# Editing a minibinder against Cas2

The target is the CRISPR-associated endoribonuclease Cas2 from Brooklawnia sp., or possibly one domain of it.

Target sequence: MTLIAAYDVRDDDRRAHLAAMLQSLGDRIQKSVFVLMVDSDSFSELRLRARQIIDTDTDSLLFFRQCATCWESHVPLGQGHVPDEVTHWAVF

The binder is a 91-residue minibinder with this starting sequence: GVRIELSLERRGDNVEVYKIIYEGDKKEKYQLMKMNLKTISLEKFEEEMNFYLNLYRRKYKMKGLEEEFKELEKIFKREVRRIKRLIRRLQ

A model of the two together, with the target as the first chain:
Amino acid sequence: MTLIAAYDVRDDDRRAHLAAMLQSLGDRIQKSVFVLMVDSDSFSELRLRARQIIDTDTDSLLFFRQCATCWESHVPLGQGHVPDEVTHWAVF
Amino acid sequence: GVRIELSLERRGDNVEVYKIIYEGDKKEKYQLMKMNLKTISLEKFEEEMNFYLNLYRRKYKMKGLEEEFKELEKIFKREVRRIKRLIRRLQ
């Protein structure tokens, strides 16, 4: 499944920790926005760990499910970009 | 190309583990873990690093890059061993 994760986390330590987790599982597309391509088990684990990281009284984390074809129709403007098929980074 | 390394930084009584990603002229730095020197644990460090490795494995699998993950796994494990040795010296 394809997910857009967007967050608003004020504390620097919590925000850094959340970003590291999201980047490890997906790709950053804006400062506080990531795209994730995960199965349901990975998403369940992600939600459990994210709840341990954020302060549910002050922080915001949202996941939006996207159909694959809907995601492929994205339109970047300006500095916006999305992951492409370039994979050379995995070899080094 | 893209290159990944781990680094250990001491900031007062805290020790921070970073993943550094080099891509062309760009450098991205992600704090994977923060530990207090007084309570630092190699077991907790290894558990957290294994958590991230499993996330990387899933990411590469979903992208159809399982062969490329084999090389990343070797690099990551080598970096974890190096950081583990540095942590032992702080204890």

The site centers on a target helix bearing Ala20, Met21, Gln23, Ser24 and Leu25. Charged target residues, including Asp13, Asp27, Glu45 and Arg49, surround this uncharged patch, and a terminal loop adds Trp89 and Phe92. The binder meets the site mainly with its first helix and its second and third strands.

Every structure here is predicted, and every outcome comes from comparing predicted interfaces, not from measurement. Each candidate makes one edit to the working design, the best binder so far.

## 1. Glutamine 31 to arginine

Modeling suggests that, on changing glutamine 31 to arginine, the binder gains affinity for the target. The glutamine, on the third strand, only grazes the target helix. Arginine lies against target Asp13 and Ala16 and forms a salt bridge with Asp13, so its length and charge seem to suit this acidic edge. Elsewhere, binder Lys19, Glu48 and Tyr56 gain hydrogen bonds to target Ser24, His17 and Gln23, respectively. The edit is carried forward.

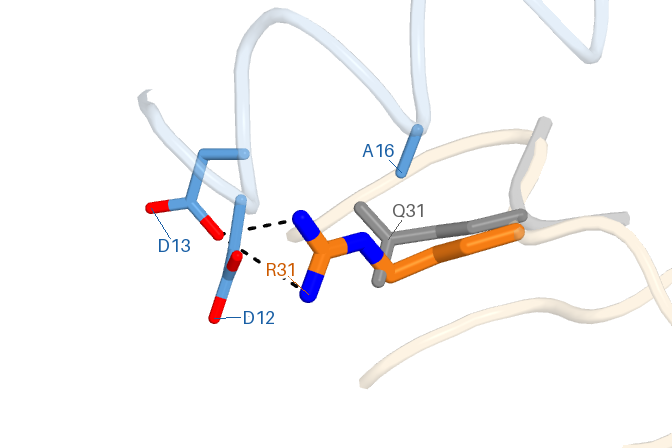
Glutamine 31 to arginine, with the old side chain gray, the new one orange, and target Asp12, Asp13 and Ala16 blue. In every panel, a dashed line is a polar contact in that particular model; some don't hold up in repeat predictions, and the text doesn't count them.

## 2. Tyrosine 52 to phenylalanine

Against the target, tyrosine 52 to phenylalanine is predicted to make a far worse binder. The tyrosine, on the first helix, rests on target Ala20. With phenylalanine, the binder docks differently and the ring just brushes target Ser24. The missing hydroxyl has no evident bonding partner on the target, so the contacts leave its importance unexplained. Tyrosine stays.

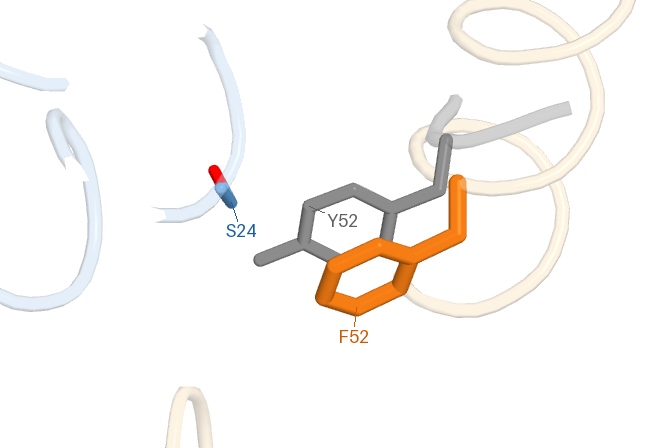
Tyrosine 52 to phenylalanine near target Ser24, with the old binder laid onto the new pose.

## 3. Leucine 32 to phenylalanine

With leucine 32 changed to phenylalanine, the binder is expected to grip the target far less tightly. This third-strand leucine has only a glancing contact with target Ala20, yet the candidate cannot be placed reliably on the target. A rigid ring may be too bulky here. The edit is dropped.

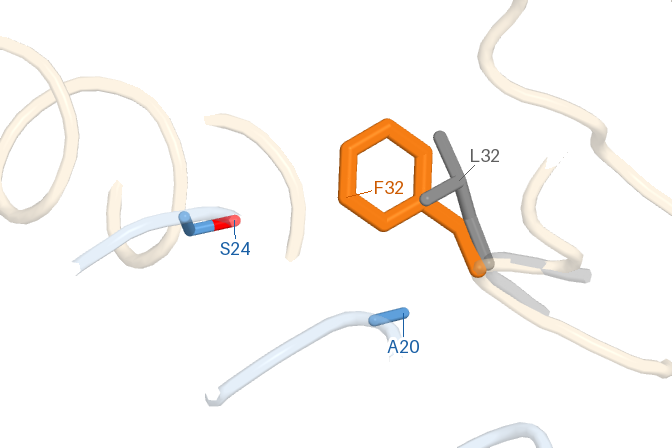
Leucine 32 to phenylalanine, with target Ala20 and Ser24.

## 4. Leucine 55 to phenylalanine

Leucine 55 to phenylalanine likely gives a better binder than the working design, by prediction. On the first helix, leucine sits against target Met21, Ser24 and Leu25. Phenylalanine keeps the latter two and reaches target Glu45 and Leu46, plausibly filling more of the space between the target helices. The binder also shifts, bringing its Lys19, Tyr56 and Lys59 into contact with the target's terminal loop, which may contribute. This becomes the working design.

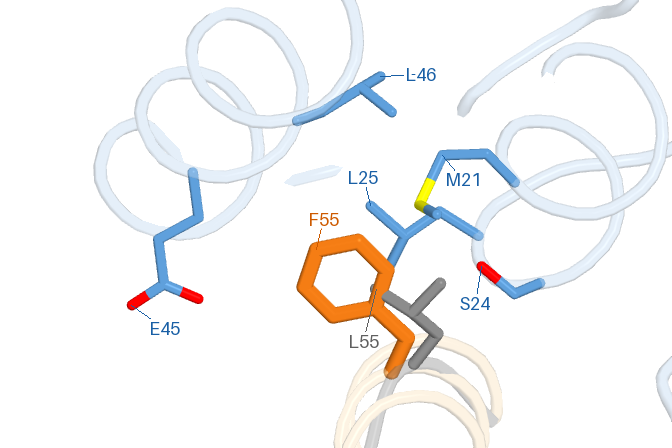
Leucine 55 to phenylalanine, among target Met21, Ser24, Leu25, Glu45 and Leu46.

## 5. Leucine 32 to tryptophan

Modeling suggests that changing leucine 32 to tryptophan costs the binder much of its affinity. Tryptophan presses on target Ala20, which leucine only skims, and hydrogen bonds to target Ser24. But the binder moves: although other contacts form, its Arg31, Val2 and Lys19 lose interactions with target Asp13, Trp89 and Phe92, respectively. The large ring may win local contact at the expense of overall fit. Leucine stays.

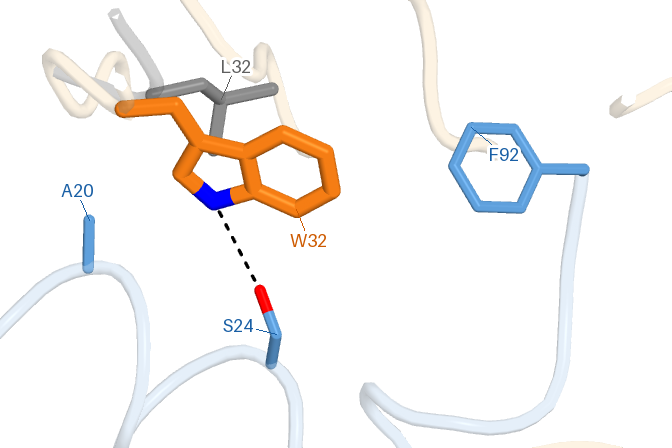
Leucine 32 to tryptophan, with target Ala20, Ser24 and Phe92.

## 6. Tyrosine 56 to threonine

Against the target, tyrosine 56 to threonine makes for a better predicted binder. The tyrosine, on the first helix, leans on target Ser24 and Phe92. With threonine, the binder's backbone at this position hydrogen bonds to the backbone of target Ser24, perhaps because a smaller side chain allows a closer approach. Binder Ile21 also meets target Gln23, while binder Ile4, Lys19 and Lys59 give up contacts with the target's terminal loop. The edit is kept.

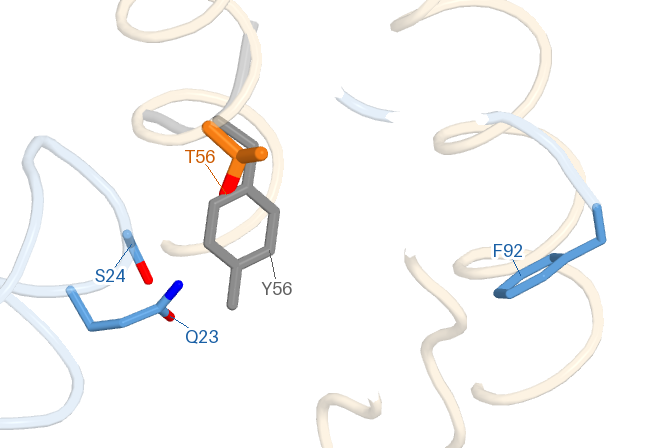
Tyrosine 56 to threonine, beside target Gln23, Ser24 and Phe92.

## 7. Phenylalanine 55 to lysine

With phenylalanine 55 changed to lysine, the binder's modeled grip is far weaker. In the working design, the ring nestles among target Met21, Ser24, Leu25, Glu45 and Leu46. The lysine candidate has no dependable docking arrangement. Burying a charge in this largely hydrophobic patch probably costs more than pairing with target Glu45 could repay. Phenylalanine stays.

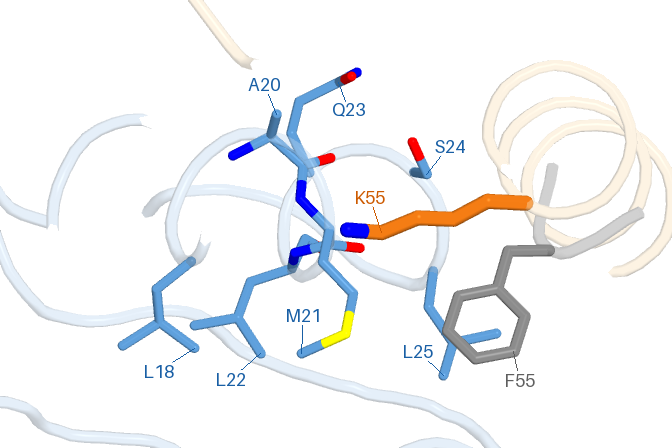
Phenylalanine 55 to lysine, laid onto the earlier design's pose, with target Leu18 and Ala20 through Leu25.

## 8. Arginine 31 to histidine

Arginine 31 to histidine is predicted to yield a much poorer binder than the working design. Histidine still touches target Ala16 but loses the packing and salt bridge with Asp13. Binder Tyr30 also loses its hydrogen bond to target Arg28, and new contacts with target Trp89 do not compensate. Like the original glutamine, histidine is shorter than arginine and usually neutral, which supports a need for reach and charge. Arginine stays.

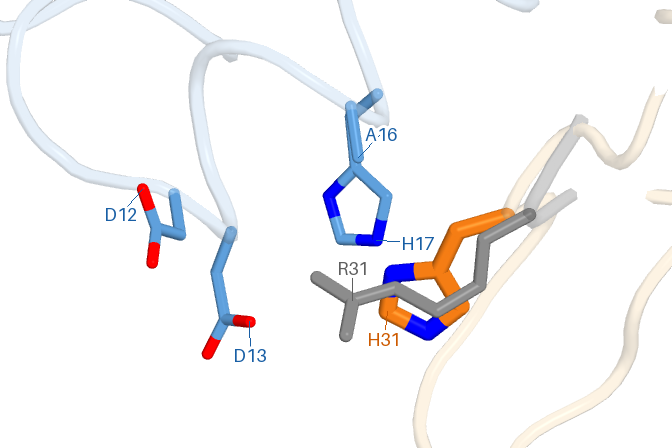
Arginine 31 to histidine, with target Asp12, Asp13, Ala16 and His17.

## 9. Isoleucine 75 to proline

Modeling suggests a large loss of affinity on changing isoleucine 75 to proline. From the binder's second helix, isoleucine contacts target Phe92. Proline holds no lasting contact, and binder Ile21 parts from target Gln23. Because proline lacks the backbone hydrogen that a helix needs, damage to the fold may matter as much as the lost packing. The edit is discarded.

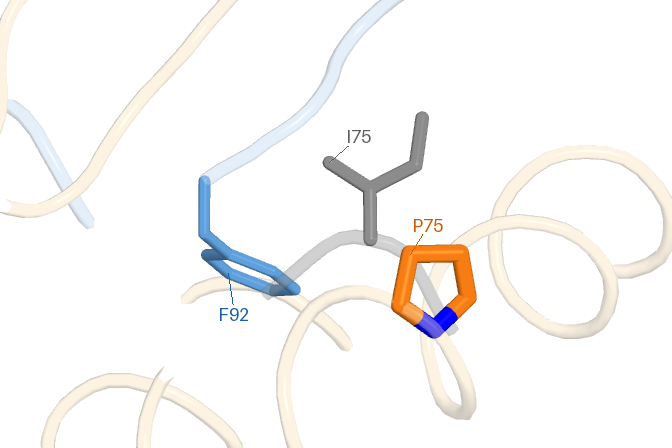
Isoleucine 75 to proline, with target Phe92.

## 10. Lysine 19 to phenylalanine

Against the target, lysine 19 to phenylalanine is computed to make a worse binder. The lysine, on the second strand, donates a hydrogen bond to target Gln23. The phenylalanine ring cannot do this and finds no stable contact of its own. Binder Tyr30 picks up a hydrogen bond to the same glutamine, apparently without making up the loss. Lysine stays.

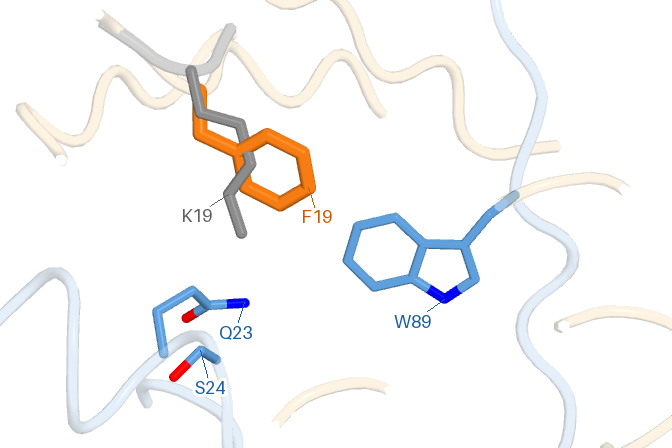
Lysine 19 to phenylalanine, with target Gln23, Ser24 and Trp89.

## 11. Leucine 32 to proline

With leucine 32 changed to proline, the binder is expected to hold the target far less tightly. Leucine has little contact to lose, only a light touch on target Ala20, yet no trustworthy complex emerges. Proline probably distorts the strand that presents binder Tyr30, Arg31 and Lys34. Together with the aromatic candidates, this suggests a position sensitive to both bulk and backbone shape. The working design stands.

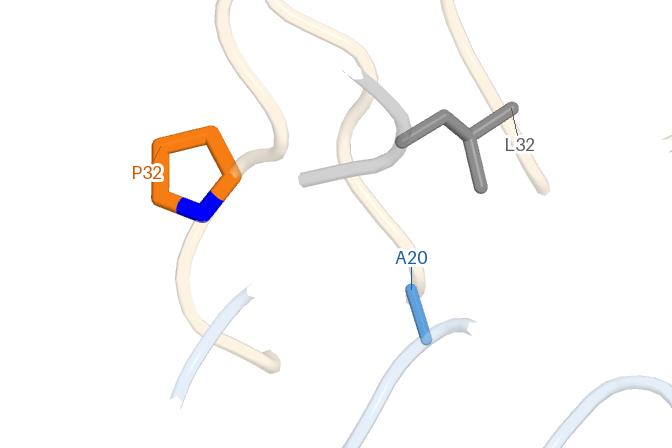
Leucine 32 to proline, laid onto the earlier design's pose, near target Ala20.

## 12. Glutamate 48 to arginine

Glutamate 48 to arginine likely leaves a far poorer binder than the working design, according to the modeling. This first-helix glutamate forms a salt bridge with target Arg49 and a hydrogen bond with target His17. With arginine, the binder's placement becomes uncertain, plausibly because one positive charge now faces another. Glutamate stays.

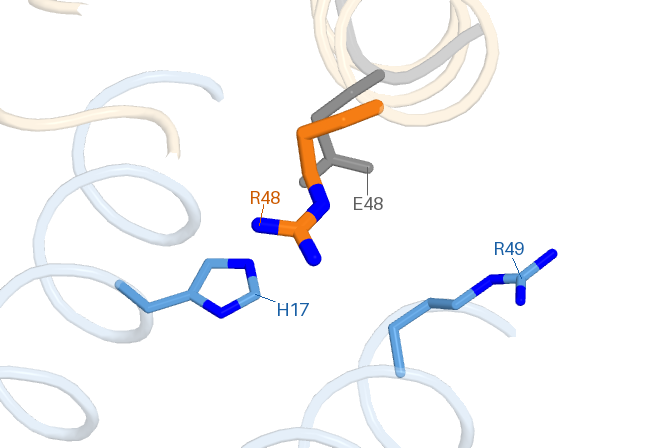
Glutamate 48 to arginine, with target His17 and Arg49.

## 13. Lysine 19 to arginine

Modeling suggests that, on changing lysine 19 to arginine, the binder loses a great deal of affinity. Where lysine hydrogen bonds to target Gln23, the arginine candidate gives no reliable complex to inspect. Positive charge alone seems insufficient. Lysine's compact tip may fit where neither arginine's broad end nor an aromatic ring does, though the contacts do not explain so large a drop. The edit is dropped.

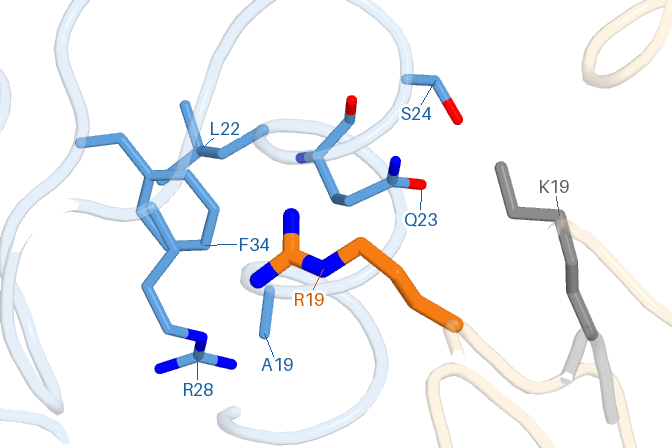
Lysine 19 to arginine, laid onto the earlier design's pose, with target Ala19, Leu22, Gln23, Ser24, Arg28 and Phe34.

## 14. Arginine 3 to valine

Against the target, arginine 3 to valine makes for an essentially unchanged binder in the prediction. Arginine reaches from the first strand to target Phe92, whereas the shorter valine makes no persistent contact. That interaction appears to add little. The working design keeps arginine.

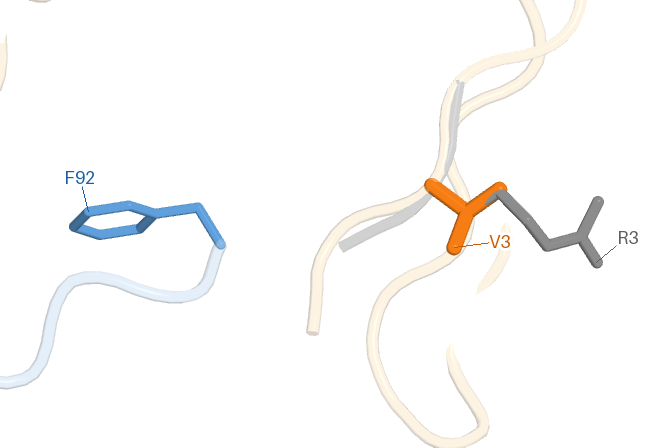
Arginine 3 to valine, with target Phe92.

## 15. Arginine 3 to lysine

With arginine 3 changed to lysine, the binder is predicted to grip about as tightly. The contact with target Phe92 again disappears, while binder Lys59 gains one with target Ser24. Since valine and lysine fare alike, charge also seems unimportant here. The edit is not carried forward.

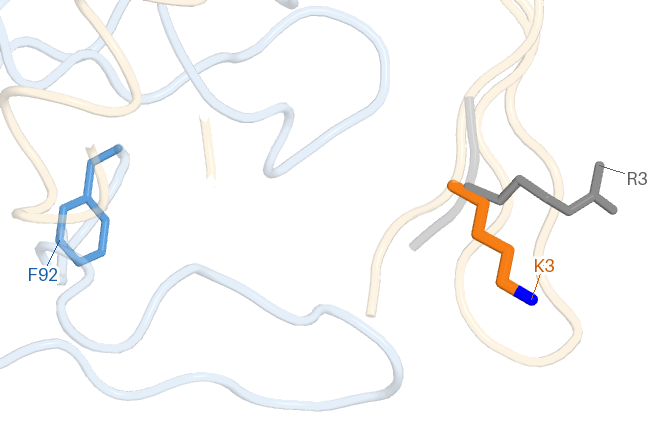
Arginine 3 to lysine, with target Phe92.

## 16. Arginine 58 to lysine

Arginine 58 to lysine gives a binder expected to be on par with the working design. On the first helix, arginine hydrogen bonds to target Ser42 and forms a salt bridge with target Glu45. Lysine retains only the salt bridge, suggesting that the hydrogen bond is dispensable. Arginine stays.

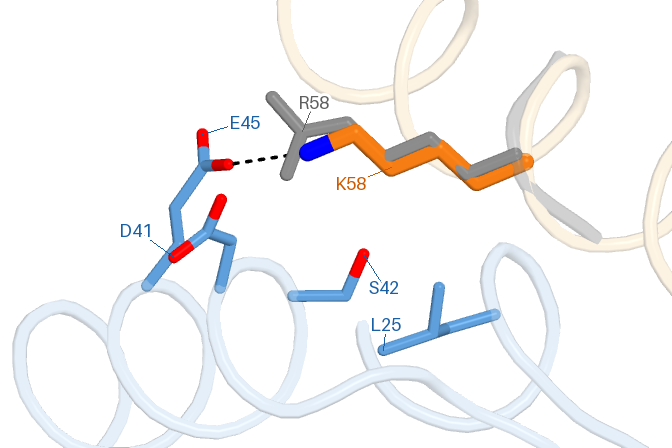
Arginine 58 to lysine, with target Leu25, Asp41, Ser42 and Glu45.

## 17. Lysine 63 to arginine

Modeling suggests that the binder roughly retains its affinity on changing lysine 63 to arginine. From the end of the first helix, either side chain forms a salt bridge with target Asp27. This position seems to accept both shapes of positive charge, unlike binder position 19. The working design is unchanged.

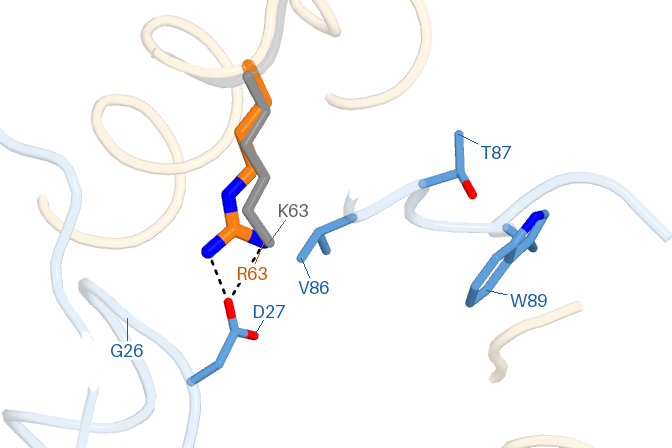
Lysine 63 to arginine, with target Gly26, Asp27, Val86, Thr87 and Trp89.

## 18. Leucine 65 to isoleucine

Against the target, leucine 65 to isoleucine is predicted to make an about equally good binder. The position lies in a binder loop, and neither side chain engages the target consistently. Binder Lys59 gains contact with target Ser24, with no clear benefit. Leucine stays.

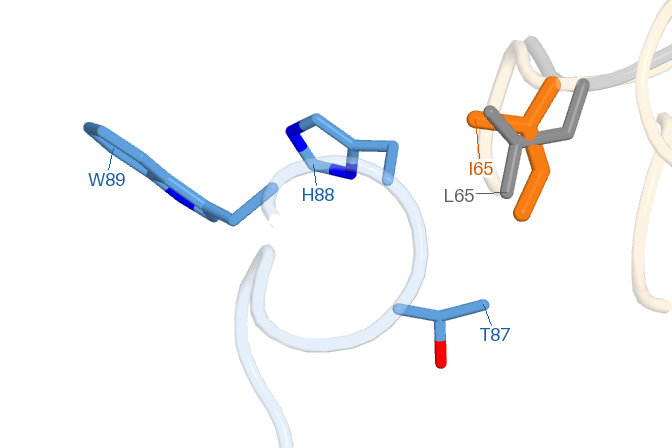
Leucine 65 to isoleucine, with target Thr87, His88 and Trp89.

## The final design

The best design combines glutamine 31 to arginine, leucine 55 to phenylalanine and tyrosine 56 to threonine. It is predicted to bind far better than the starting design, and its interface is modeled with confidence.

Final sequence: GVRIELSLERRGDNVEVYKIIYEGDKKEKYRLMKMNLKTISLEKFEEEMNFYLNFTRRKYKMKGLEEEFKELEKIFKREVRRIKRLIRRLQ

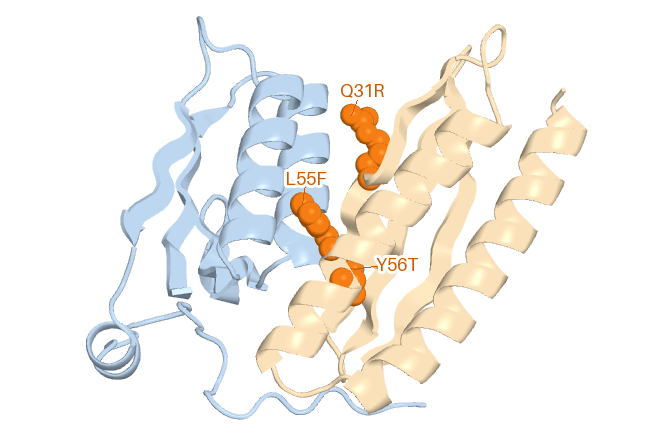
The final complex, with the target pale blue, the binder pale orange, and side chains that differ from the start as orange spheres.

## What this target wants from a binder

At the center, the predictions favor a large hydrophobic side chain, phenylalanine, at binder position 55, against target Met21, Leu25 and Leu46. Beside it, they prefer threonine to tyrosine at 56, where the backbone meets target Ser24, and tyrosine to phenylalanine at 52, over target Ala20.

Around that center, they favor matched polar partners: binder Arg31 for target Asp13, binder Glu48 for target His17 and Arg49, and binder Lys19 for target Gln23. Either lysine or arginine serves at binder positions 58 and 63, opposite target Glu45 and Asp27. Binder positions 3 and 65 tolerate the edits tried.

In the binder, the predictions disfavor positive charge at 48 or 55, histidine at 31, arginine or phenylalanine at 19, and proline in place of the helical Ile75. They also favor keeping Leu32 over an aromatic residue or proline, even though it hardly contacts the target.